Our target was a type II toxin-antitoxin system RelE/ParE family toxin from Raoultibacter, or possibly one domain of it: MIFLAVRLTMLDYVIGPAMRKDLKKIKSKDLAQIISAAIDSIREDPSCGTAKVGDLAGLVVYRFSHKGVSYRLGYYYSSERSAIVFSLFDTREDFYSRAKRVYDPKTLDASGSSVS

Our starting binder was an antibody Fv: VH: EVQLVESGGGLVQPGGSLRLSCAASGFTFRDYFMTWVRQAPGKGLEWVSYISPVGGVTYYADSVKGRFTISRDNSKNTLYLQMNSLRAEDTAVYYCARPYYKWSYGDFAVWGQGTLVTVSS VL: DIQMTQSPSSLSASVGDRVTITCQASQDIDDWLNWYQQKPGKAPKLLIYDATNLETGVPSRFSGSGSGTDFTFTISSLQPEDIATYYCQQSDDLPATFGQGTKVEIK

Here is the predicted structure of the unmutated complex.
């Protein structure tokens, strides 16, 4: 099944509009490298994050820390696109309030909607 | 060293077709969004198309939508642009470009030298 | 689409002069603006990203400033090798759009 084949290639991905704005603000080369590595890990195994429930059902969150700051990277898999959609990136303190404000399963596909 | 090399340009009549190639080296090609940008002679730069790292998601400028198809072959480290129903206003030097980071696609940090497409009766 | 307007379209200056180019966006793009140098017959080269950040290897005589809708690119002391056309480009929204260019020449 898919598990036999998945380790041969990384999954495709797109960056949602909110995520794009979040990533543009990053000025630290060290943090940028950690985010790149996180994106690679998620593309290799999307289950490495924590699936959310309730109002955020459908969102998966990957956690990491850098220089004492806790970060959250939100994503989901779009079967329509056969790609991971990276939707939100923030510190732990701000991430979940932003996700609840802007998260709607229909609007989490925002990279495709806002790009087209 | 990161390099991008375009080829496949030439002279074609209106309504004709061409396929451009961009050979990539010096980086992990399959991890990056890739882009085509064009420049009409004596004019400014115009974004043409983006493609996702595996190739499943594409986006086009309105001026080329329906006529141009971006694609990639990650096993050959090559980006393509299939241009159909060519018009005189498609005459330009076509550049392929790579973004600064794997997750960006609105900036053009690495450029090829370009390939000239001339659409003329 | 976000319109980018550069000024002037061309300029001539002496070696050692301070050169200033402006770029105006049709809407607020925060600091999501890049500057490129293009020498005749060559591809564009990224000089400055996100309004103010010099790309690696770019001489310190180049600088950028601004946010929102109004941006400035400066060459503090023009050198002969700086003869080129300079473009601004917004990366806030798709499609990416460029200014029409500013041709810089030596008197």
């Amino acid at each position: 099944m898919i598990f036999l084949a998945v380790r041969l290639t990384m999954l495709d991905y797109v960056i949602g509009p909110a995520m794009r704005k979040d990533l543009k603000k990053i000025k630290s080369k060290d943090l940028a490298q950690i985010i790149s590595a996180a994106i690679d890990s998620i593309r290799e195994d999307p289950s490495c994050g924590t699936a959310k429930v309730g109002d955020l059902a459908g969102l998966v969150v990957y956690r990491f820390s850098h220089k004492g700051v806790s970060y959250r990277l939100g994503y989901y898999y779009s079967s329509e696109r056969s790609a991971i959609v990276f939707s939100l990136f923030d510190t732990r303190e701000d991430f979940y309030s932003r996700a609840k404000r802007v998260y709607d399963p229909k609007t989490l596909d925002a990279s495709g909607s806002s790009v087209s | 060293e990161v390099q991008l090399v375009e080829s496949g340009g030439g002279l074609v009549q209106p309504g004709g077709s061409l396929r451009l190639s961009c050979a990539a080296s010096g980086f992990t090609f399959r991890d990056y969004f890739m882009t085509w940008v064009r420049q009409a002679p004596g004019k400014g730069l115009e974004w043409v198309s983006y493609i996702s790292p595996v190739g499943g998601v594409t986006y086009y400028a309105d001026s080329v939508k329906g006529r141009f198809t971006i694609s990639r072959d990650n096993s050959k480290n090559t980006l393509y642009l299939q241009m159909n129903s060519l018009r005189a206003e498609d005459t330009a030097v076509y550049y392929c470009a790579r973004p600064y980071y794997k997750w960006s696609y609105g900036d053009f940090a690495v450029w090829g030298q370009g390939t000239l497409v001339t659409v003329s009766s | 689409d976000i319109q980018m307007t550069q000024s002037p379209s061309s300029l001539s200056a002496s070696v050692g002069d301070r050169v200033t180019i402006t770029c105006q966006a049709s809407q607020d793009i925060d600091d999501w603006l890049n500057w490129y140098q293009q020498k005749p017959g060559k591809a564009p080269k990224l000089l400055i990203y996100d309004a103010t950040n010099l790309e690696t290897g770019v001489p310190s005589r180049f600088s950028g400033s601004g946010s929102g809708t109004d941006f400035t690119f400066t060459i503090s002391s023009l050198q002969p090798e700086d003869i080129a056309t300079y473009y601004c480009q917004q990366s806030d929204d798709l499609p990416a759009t460029f200014g029409q260019g500013t041709k810089v020449e030596i008197k």

HC and LC mark the antibody's heavy and light chains, each numbered sequentially. All the structures and binding effects here were predicted by computation, and none was measured.

The site had three main parts: the target's strand from Tyr13 to Ile15, with Asp12 just before it; a helical face from Ala32 to Arg43; and a basic patch of Arg20, Lys21 and Lys24. In the starting model, the antibody's CDR-H2 loop gathered hydrogen bonds around target Asp12. HC Trp103 lay against target Ile15, Leu23 and the helical face, while LC Trp32 and nearby aspartates met the basic patch. Each round was built on and compared with the incumbent, the best design so far.

## Round 1: HC 57

We began in CDR-H2 with HC valine 57 to asparagine, and predicted binding improved. The valine had simply rested against target Val14. Asparagine kept that contact and added hydrogen bonds to target Asp12 and the backbone of Arg81. An amide can both donate and accept hydrogen bonds, which probably suited this polar corner. This design became the incumbent.

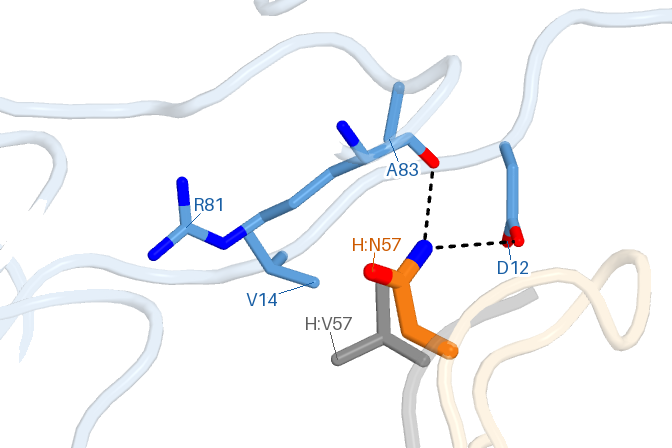
HC valine 57 to asparagine beside target Asp12, Val14 and Arg81, with the old side chain gray, the new one orange and target residues blue. The close-ups each come from a single predicted structure, whose polar contacts are dashed; the text counts only contacts that most of the models share.

## Round 2: HC 33 and 54

HC phenylalanine 33 to valine, in CDR-H1, came with HC valine 54 to glycine, in CDR-H2, for a predicted gain. HC 33 stopped touching target Tyr13 and Val14, while HC 54 gave up its packing against Asp12 but kept its backbone hydrogen bond there. Elsewhere, HC Lys102 gained a hydrogen bond to target Ser36, and HC Tyr105 lost one to Ile15.

These contacts did not readily explain a gain. Glycine may have relaxed the loop, but neither change was tested alone. Both were carried forward.

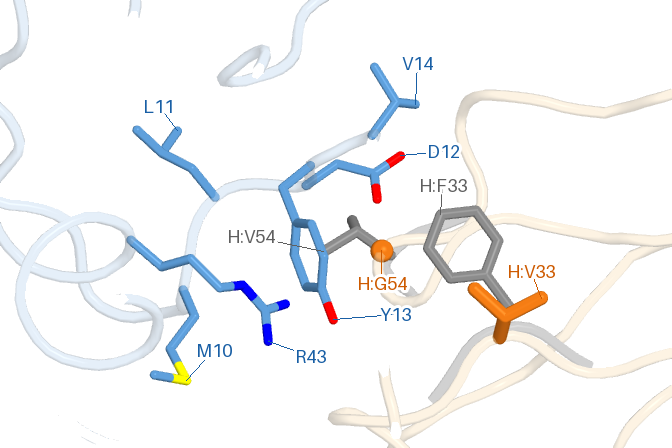
HC valine 54 to glycine and phenylalanine 33 to valine, near target Asp12, Tyr13 and Val14.

## Round 3: HC 53 and LC 32

Next came HC proline 53 to isoleucine with LC tryptophan 32 to tyrosine, and predicted binding was greatly reduced. The CDR-H2 proline had leaned on target Tyr13, and the CDR-L1 tryptophan had covered the basic patch. The variant could not be placed reliably, so its contacts were unknown. A looser loop or a smaller aromatic surface could have been responsible.

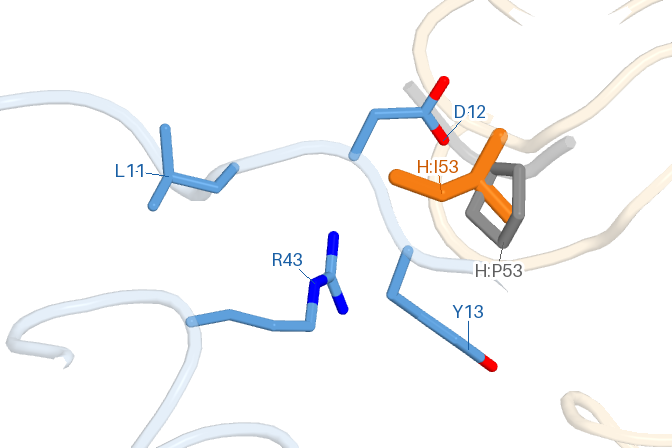
HC proline 53 to isoleucine, near target Asp12, Tyr13 and Arg43.

## Round 4: HC 53 and 56

HC proline 53 to arginine, together with HC glycine 56 to methionine, scored far below the incumbent. The original residues had supplied packing on target Tyr13 and a backbone hydrogen bond to Asp12. No dependable complex emerged, so we could only suspect that two long side chains disturbed a compact turn.

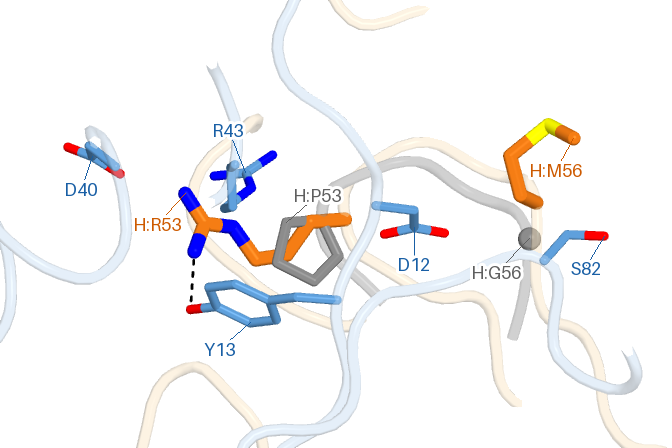
HC proline 53 to arginine and glycine 56 to methionine, with target Asp12, Tyr13 and Arg43.

## Round 5: HC 31 and LC 91

Pairing HC aspartate 31 to isoleucine with LC serine 91 to glycine brought a large predicted loss. The aspartate, in CDR-H1, had formed a salt bridge with target Arg43 while sitting near the like-charged Asp40. The serine, in CDR-L3, had bonded to target Arg20 through its backbone. The new arrangement was uncertain, but a hydrophobic isoleucine may have been a poor neighbor for two charged residues.

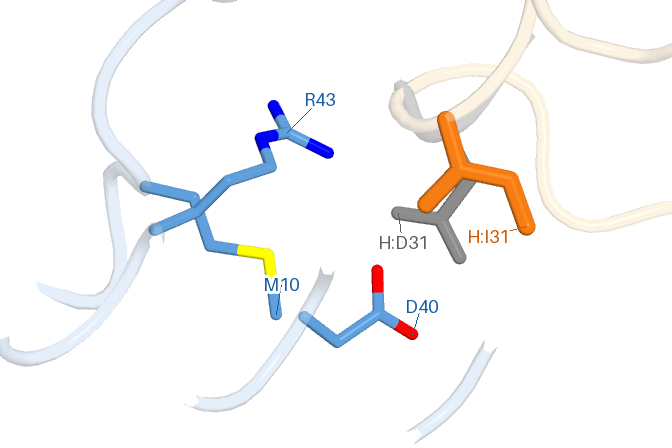
HC aspartate 31 to isoleucine, beside target Asp40 and Arg43.

## Round 6: HC 54

A single change, HC glycine 54 to tyrosine, was predicted to weaken binding sharply. The backbone bond to target Asp12 survived, and the ring added packing against Met10, Leu11 and Asp12. However, HC Asn57 lost its hydrogen bond to target Asp12, and HC Lys102 lost its bond to Ser36. Extra contact apparently could not pay for a disturbed polar network, and glycine stayed.

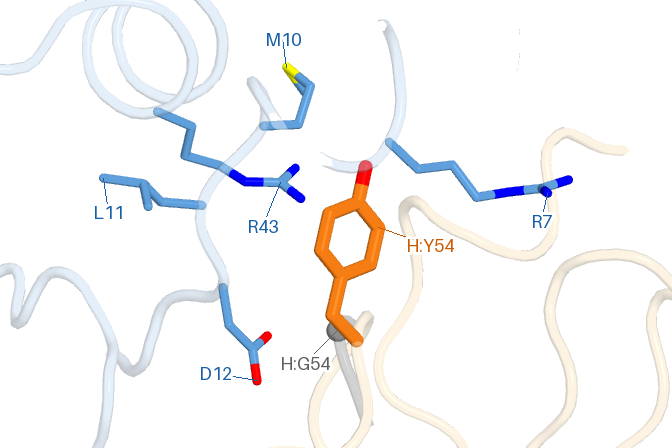
HC glycine 54 to tyrosine, alongside target Met10, Leu11 and Asp12.

## Round 7: HC 53 and 57

For HC proline 53 to lysine with HC asparagine 57 to aspartate, the predicted effect was strongly negative. Proline had touched target Tyr13, and asparagine had bonded to Asp12 and the Arg81 backbone. There was no trustworthy model of the new contacts. Chemically, aspartate replaced a hydrogen bond donor with a charge that could repel target Asp12, though losing the proline may have mattered as much.

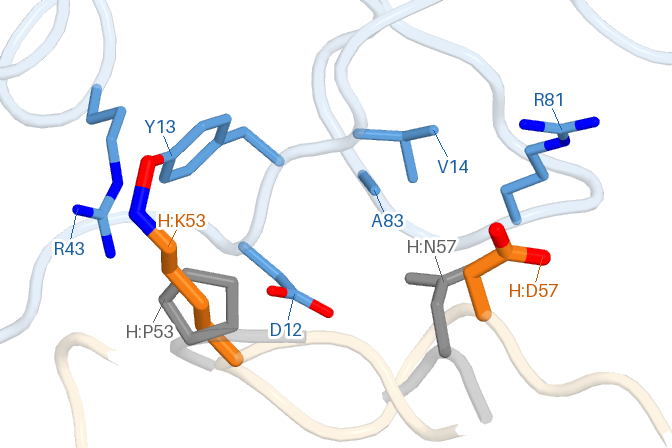
HC asparagine 57 to aspartate and proline 53 to lysine, with target Asp12, Tyr13 and Arg81.

## Round 8: HC 52 and 53

HC serine 52 to asparagine plus HC proline 53 to valine produced another large predicted loss. Asparagine kept serine's hydrogen bond to target Asp12 and added one to the Tyr13 backbone, and valine still touched Tyr13. Only the bond from HC Lys102 to target Ser36 disappeared, which hardly explained so much. This variant shared the loss of proline with rounds 3, 4 and 7, suggesting that its rigid ring helped shape the loop.

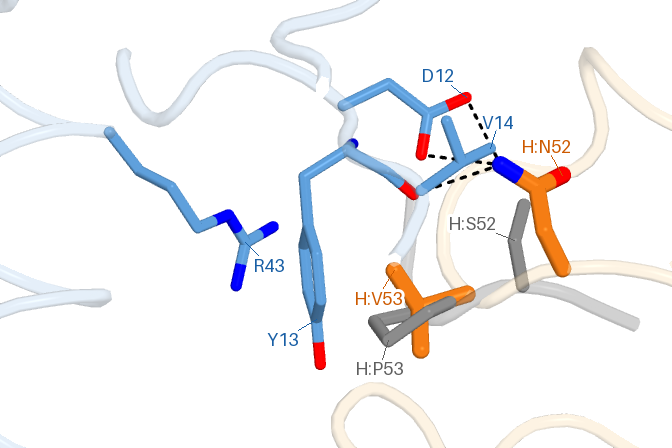
HC proline 53 to valine and serine 52 to asparagine, against target Asp12, Tyr13 and Val14.

## Round 9: HC 52 and LC 91

With HC serine 52 to aspartate and LC serine 91 to glutamate, predicted binding fell steeply. The HC serine had bonded to target Asp12, and the LC serine's backbone to Arg20. How this variant would sit remained unresolved. Repulsion between the new aspartate and target Asp12 was plausible, but the glutamate could also have contributed.

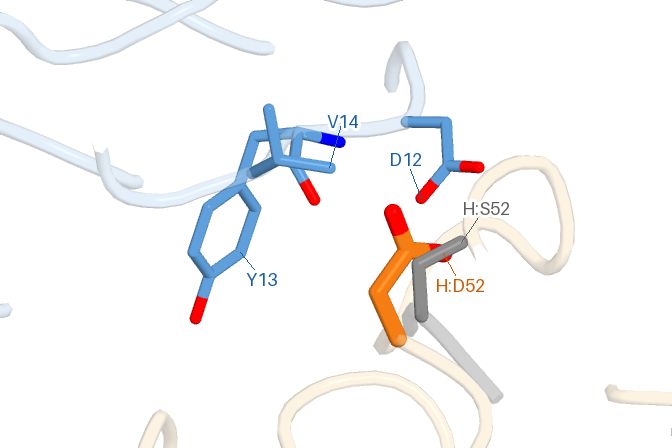
HC serine 52 to aspartate, laid onto the earlier design's pose near target Asp12, Tyr13 and Val14.

## Round 10: LC 91

LC serine 91 to glycine then appeared alone, and predicted binding was essentially unchanged. The hydrogen bond to target Arg20 used the backbone, so glycine made it too. That pointed to HC Ile31, alone or in combination, as the likely problem in round 5. The incumbent kept its serine.

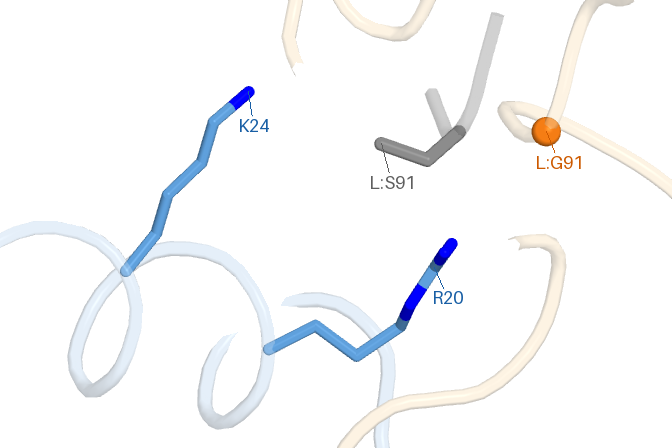
LC serine 91 to glycine, near target Arg20 and Lys24.

## Round 11: HC 33 and 102

HC valine 33 to phenylalanine, a reversion, joined HC lysine 102 to isoleucine in CDR-H3, and the pair was predicted to strengthen binding. Where valine had made no lasting contact, phenylalanine lay against target Tyr13 and Ile15. Lysine had offered a hydrogen bond to target Ser36 and a salt bridge to Asp40. Isoleucine instead nestled against Ser36 and Ile39, with its backbone bonded to Tyr13. HC Trp103 also reached target Ile35, HC Arg30 touched Met10, and HC Tyr105 gained a backbone bond to Arg20.

Fuller hydrophobic packing between strand and helix probably outweighed the salt bridge, although we could not divide the credit. Both changes entered the new incumbent.

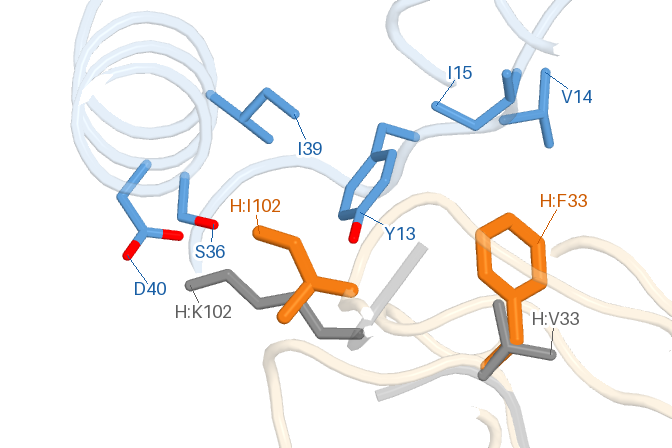
HC lysine 102 to isoleucine and valine 33 to phenylalanine, among target Tyr13, Ile15, Ser36, Ile39 and Asp40.

## Round 12: LC 92

In CDR-L3, LC aspartate 92 to tyrosine scored about level with the incumbent and was not kept. Both residues bonded to target Arg20 through the backbone, which may explain why such different side chains were tolerated. LC Asp31 lost a salt bridge to target Lys24 at no evident net cost.

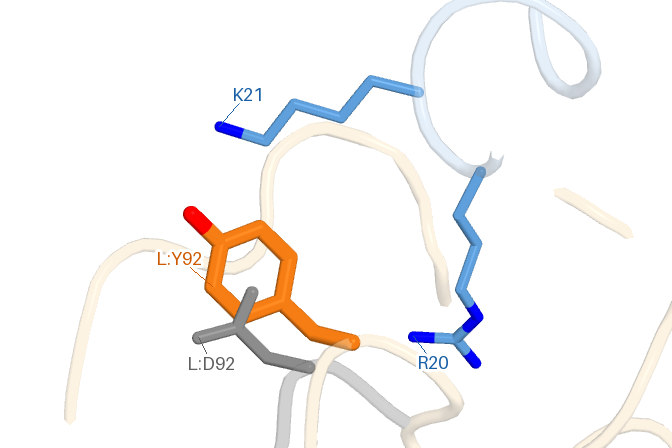
LC aspartate 92 to tyrosine, beside target Arg20 and Lys21.

## Round 13: HC 33 and 55

HC phenylalanine 33 to isoleucine, combined with HC glycine 55 to leucine, greatly reduced predicted binding. The ring had covered target Tyr13 and Ile15, whereas the glycine had only grazed Asp12. The new contacts could not be assigned with confidence. Since an earlier incumbent had managed with valine at HC 33, suspicion fell on leucine crowding the CDR-H2 turn, though it was never isolated.

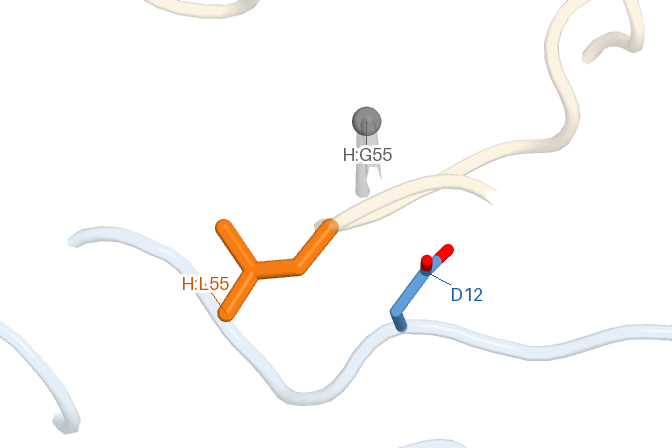
HC glycine 55 to leucine, laid onto the earlier design's pose beside target Asp12.

## Round 14: HC 56 and 57

The predicted effect of HC glycine 56 to glutamate with HC asparagine 57 to histidine was negative. Glutamate preserved the backbone bond to target Asp12 but brought an acidic side chain against it. Histidine touched target Val14 and Arg81 without making asparagine's hydrogen bonds, and LC Asp50 lost its salt bridge to Lys24. A new backbone bond from HC Gly55 to target Asp12 apparently did not compensate, and the incumbent stood.

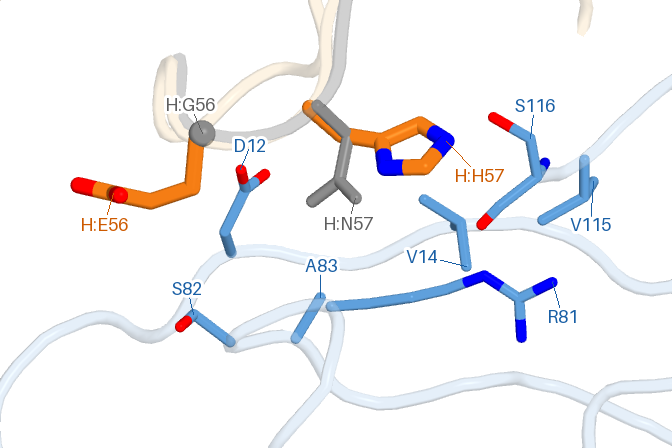
HC asparagine 57 to histidine and glycine 56 to glutamate, with target Asp12, Val14 and Arg81.

## Round 15: HC 100

Changing HC tyrosine 100 to isoleucine left predicted binding about the same. Although in CDR-H3, neither residue engaged the target consistently, so there was probably little to gain or lose. The backbone bond from LC Asp92 to target Arg20 dropped out, and the change was not adopted.

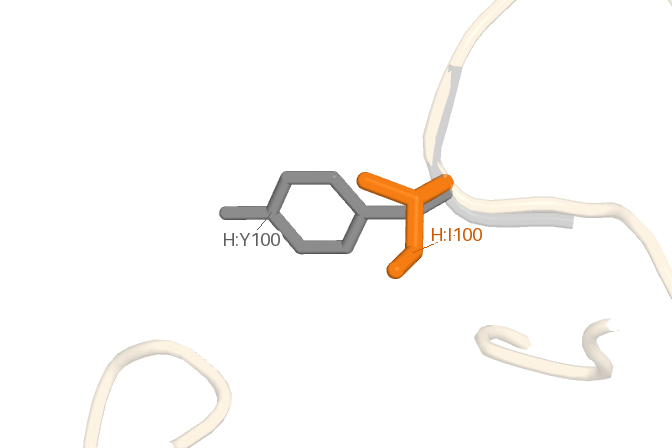
HC tyrosine 100 to isoleucine, with no target residue close enough to be drawn.

## Round 16: HC 31

HC aspartate 31 to serine had a roughly neutral predicted effect. Serine kept the backbone bond to target Tyr13 and gave up the Arg43 salt bridge, but replaced the like-charge encounter with Asp40 by a hydrogen bond. Those effects may have cancelled. Together with round 5, this suggested that polarity mattered more here than charge. Aspartate remained.

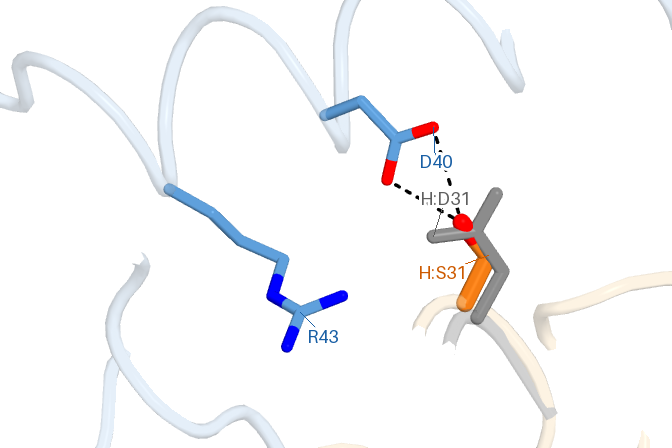
HC aspartate 31 to serine, beside target Asp40 and Arg43.

## Round 17: HC 101 and LC 91

HC tyrosine 101 to asparagine with LC serine 91 to aspartate gave no clear predicted gain or loss. The CDR-H3 tyrosine had only brushed target Ile26 and Ala32, and asparagine made no persistent contact. Aspartate kept the backbone bond to target Arg20 and added a salt bridge. Meanwhile, HC Trp103 lost contact with target Ile39 and HC Tyr105 lost its bond to Arg20, perhaps offsetting that addition. Neither change was kept.

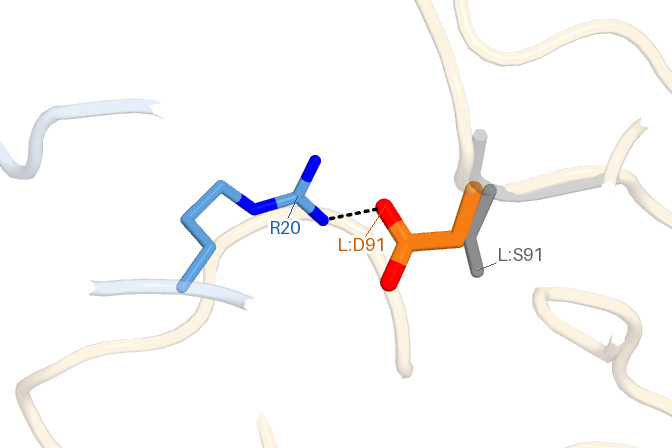
LC serine 91 to aspartate, next to target Arg20.

## What this target wanted

The best design was the incumbent from round 11: VH: EVQLVESGGGLVQPGGSLRLSCAASGFTFRDYFMTWVRQAPGKGLEWVSYISPGGGNTYYADSVKGRFTISRDNSKNTLYLQMNSLRAEDTAVYYCARPYYIWSYGDFAVWGQGTLVTVSS VL: DIQMTQSPSSLSASVGDRVTITCQASQDIDDWLNWYQQKPGKAPKLLIYDATNLETGVPSRFSGSGSGTDFTFTISSLQPEDIATYYCQQSDDLPATFGQGTKVEIK

It carried HC valine 54 to glycine, valine 57 to asparagine and lysine 102 to isoleucine. Its predicted binding was greatly improved over the start, and its interface was modelled with confidence.

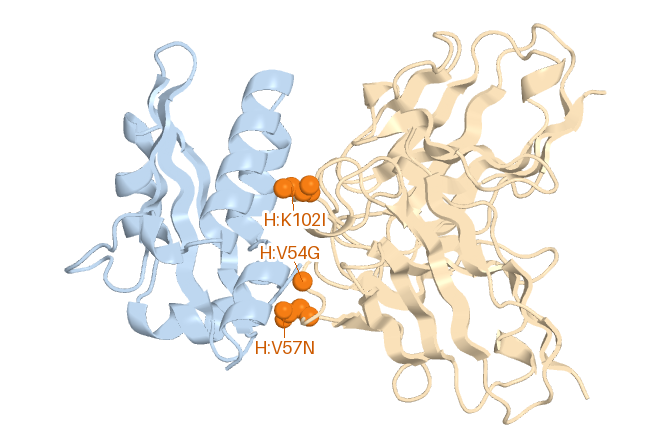
The whole final complex, with the target pale blue, the binder pale orange and side chains that differ from the start as orange spheres.

Around target Asp12, the predictions favored a compact, uncharged loop that could donate hydrogen bonds: HC Ser52, Pro53, glycines at 54 to 56, and Asn57, the one gain traced to a single change. Variants that added bulk at those glycines, introduced an acid or removed the proline all scored below their incumbents, although most carried a second change.

Between the target's strand and helical face, they favored aromatic and aliphatic packing by HC Phe33 and Ile102, beside HC Trp103, which was never varied. Near target Asp40 and Arg43, HC 31 accepted aspartate or serine, and a hydrophobic residue looked like something to avoid.

At the basic patch, the favored design kept the broad ring of LC Trp32, with LC Asp31 and Asp50 pairing with target Lys24 and HC Tyr105 against Arg20. LC 91 and 92 bonded through their backbones and tolerated several side chains without benefit. Overall, the predictions favored small and neutral polar residues around target Asp12, hydrophobic ones in the middle, and aromatics flanked by acids at the basic end.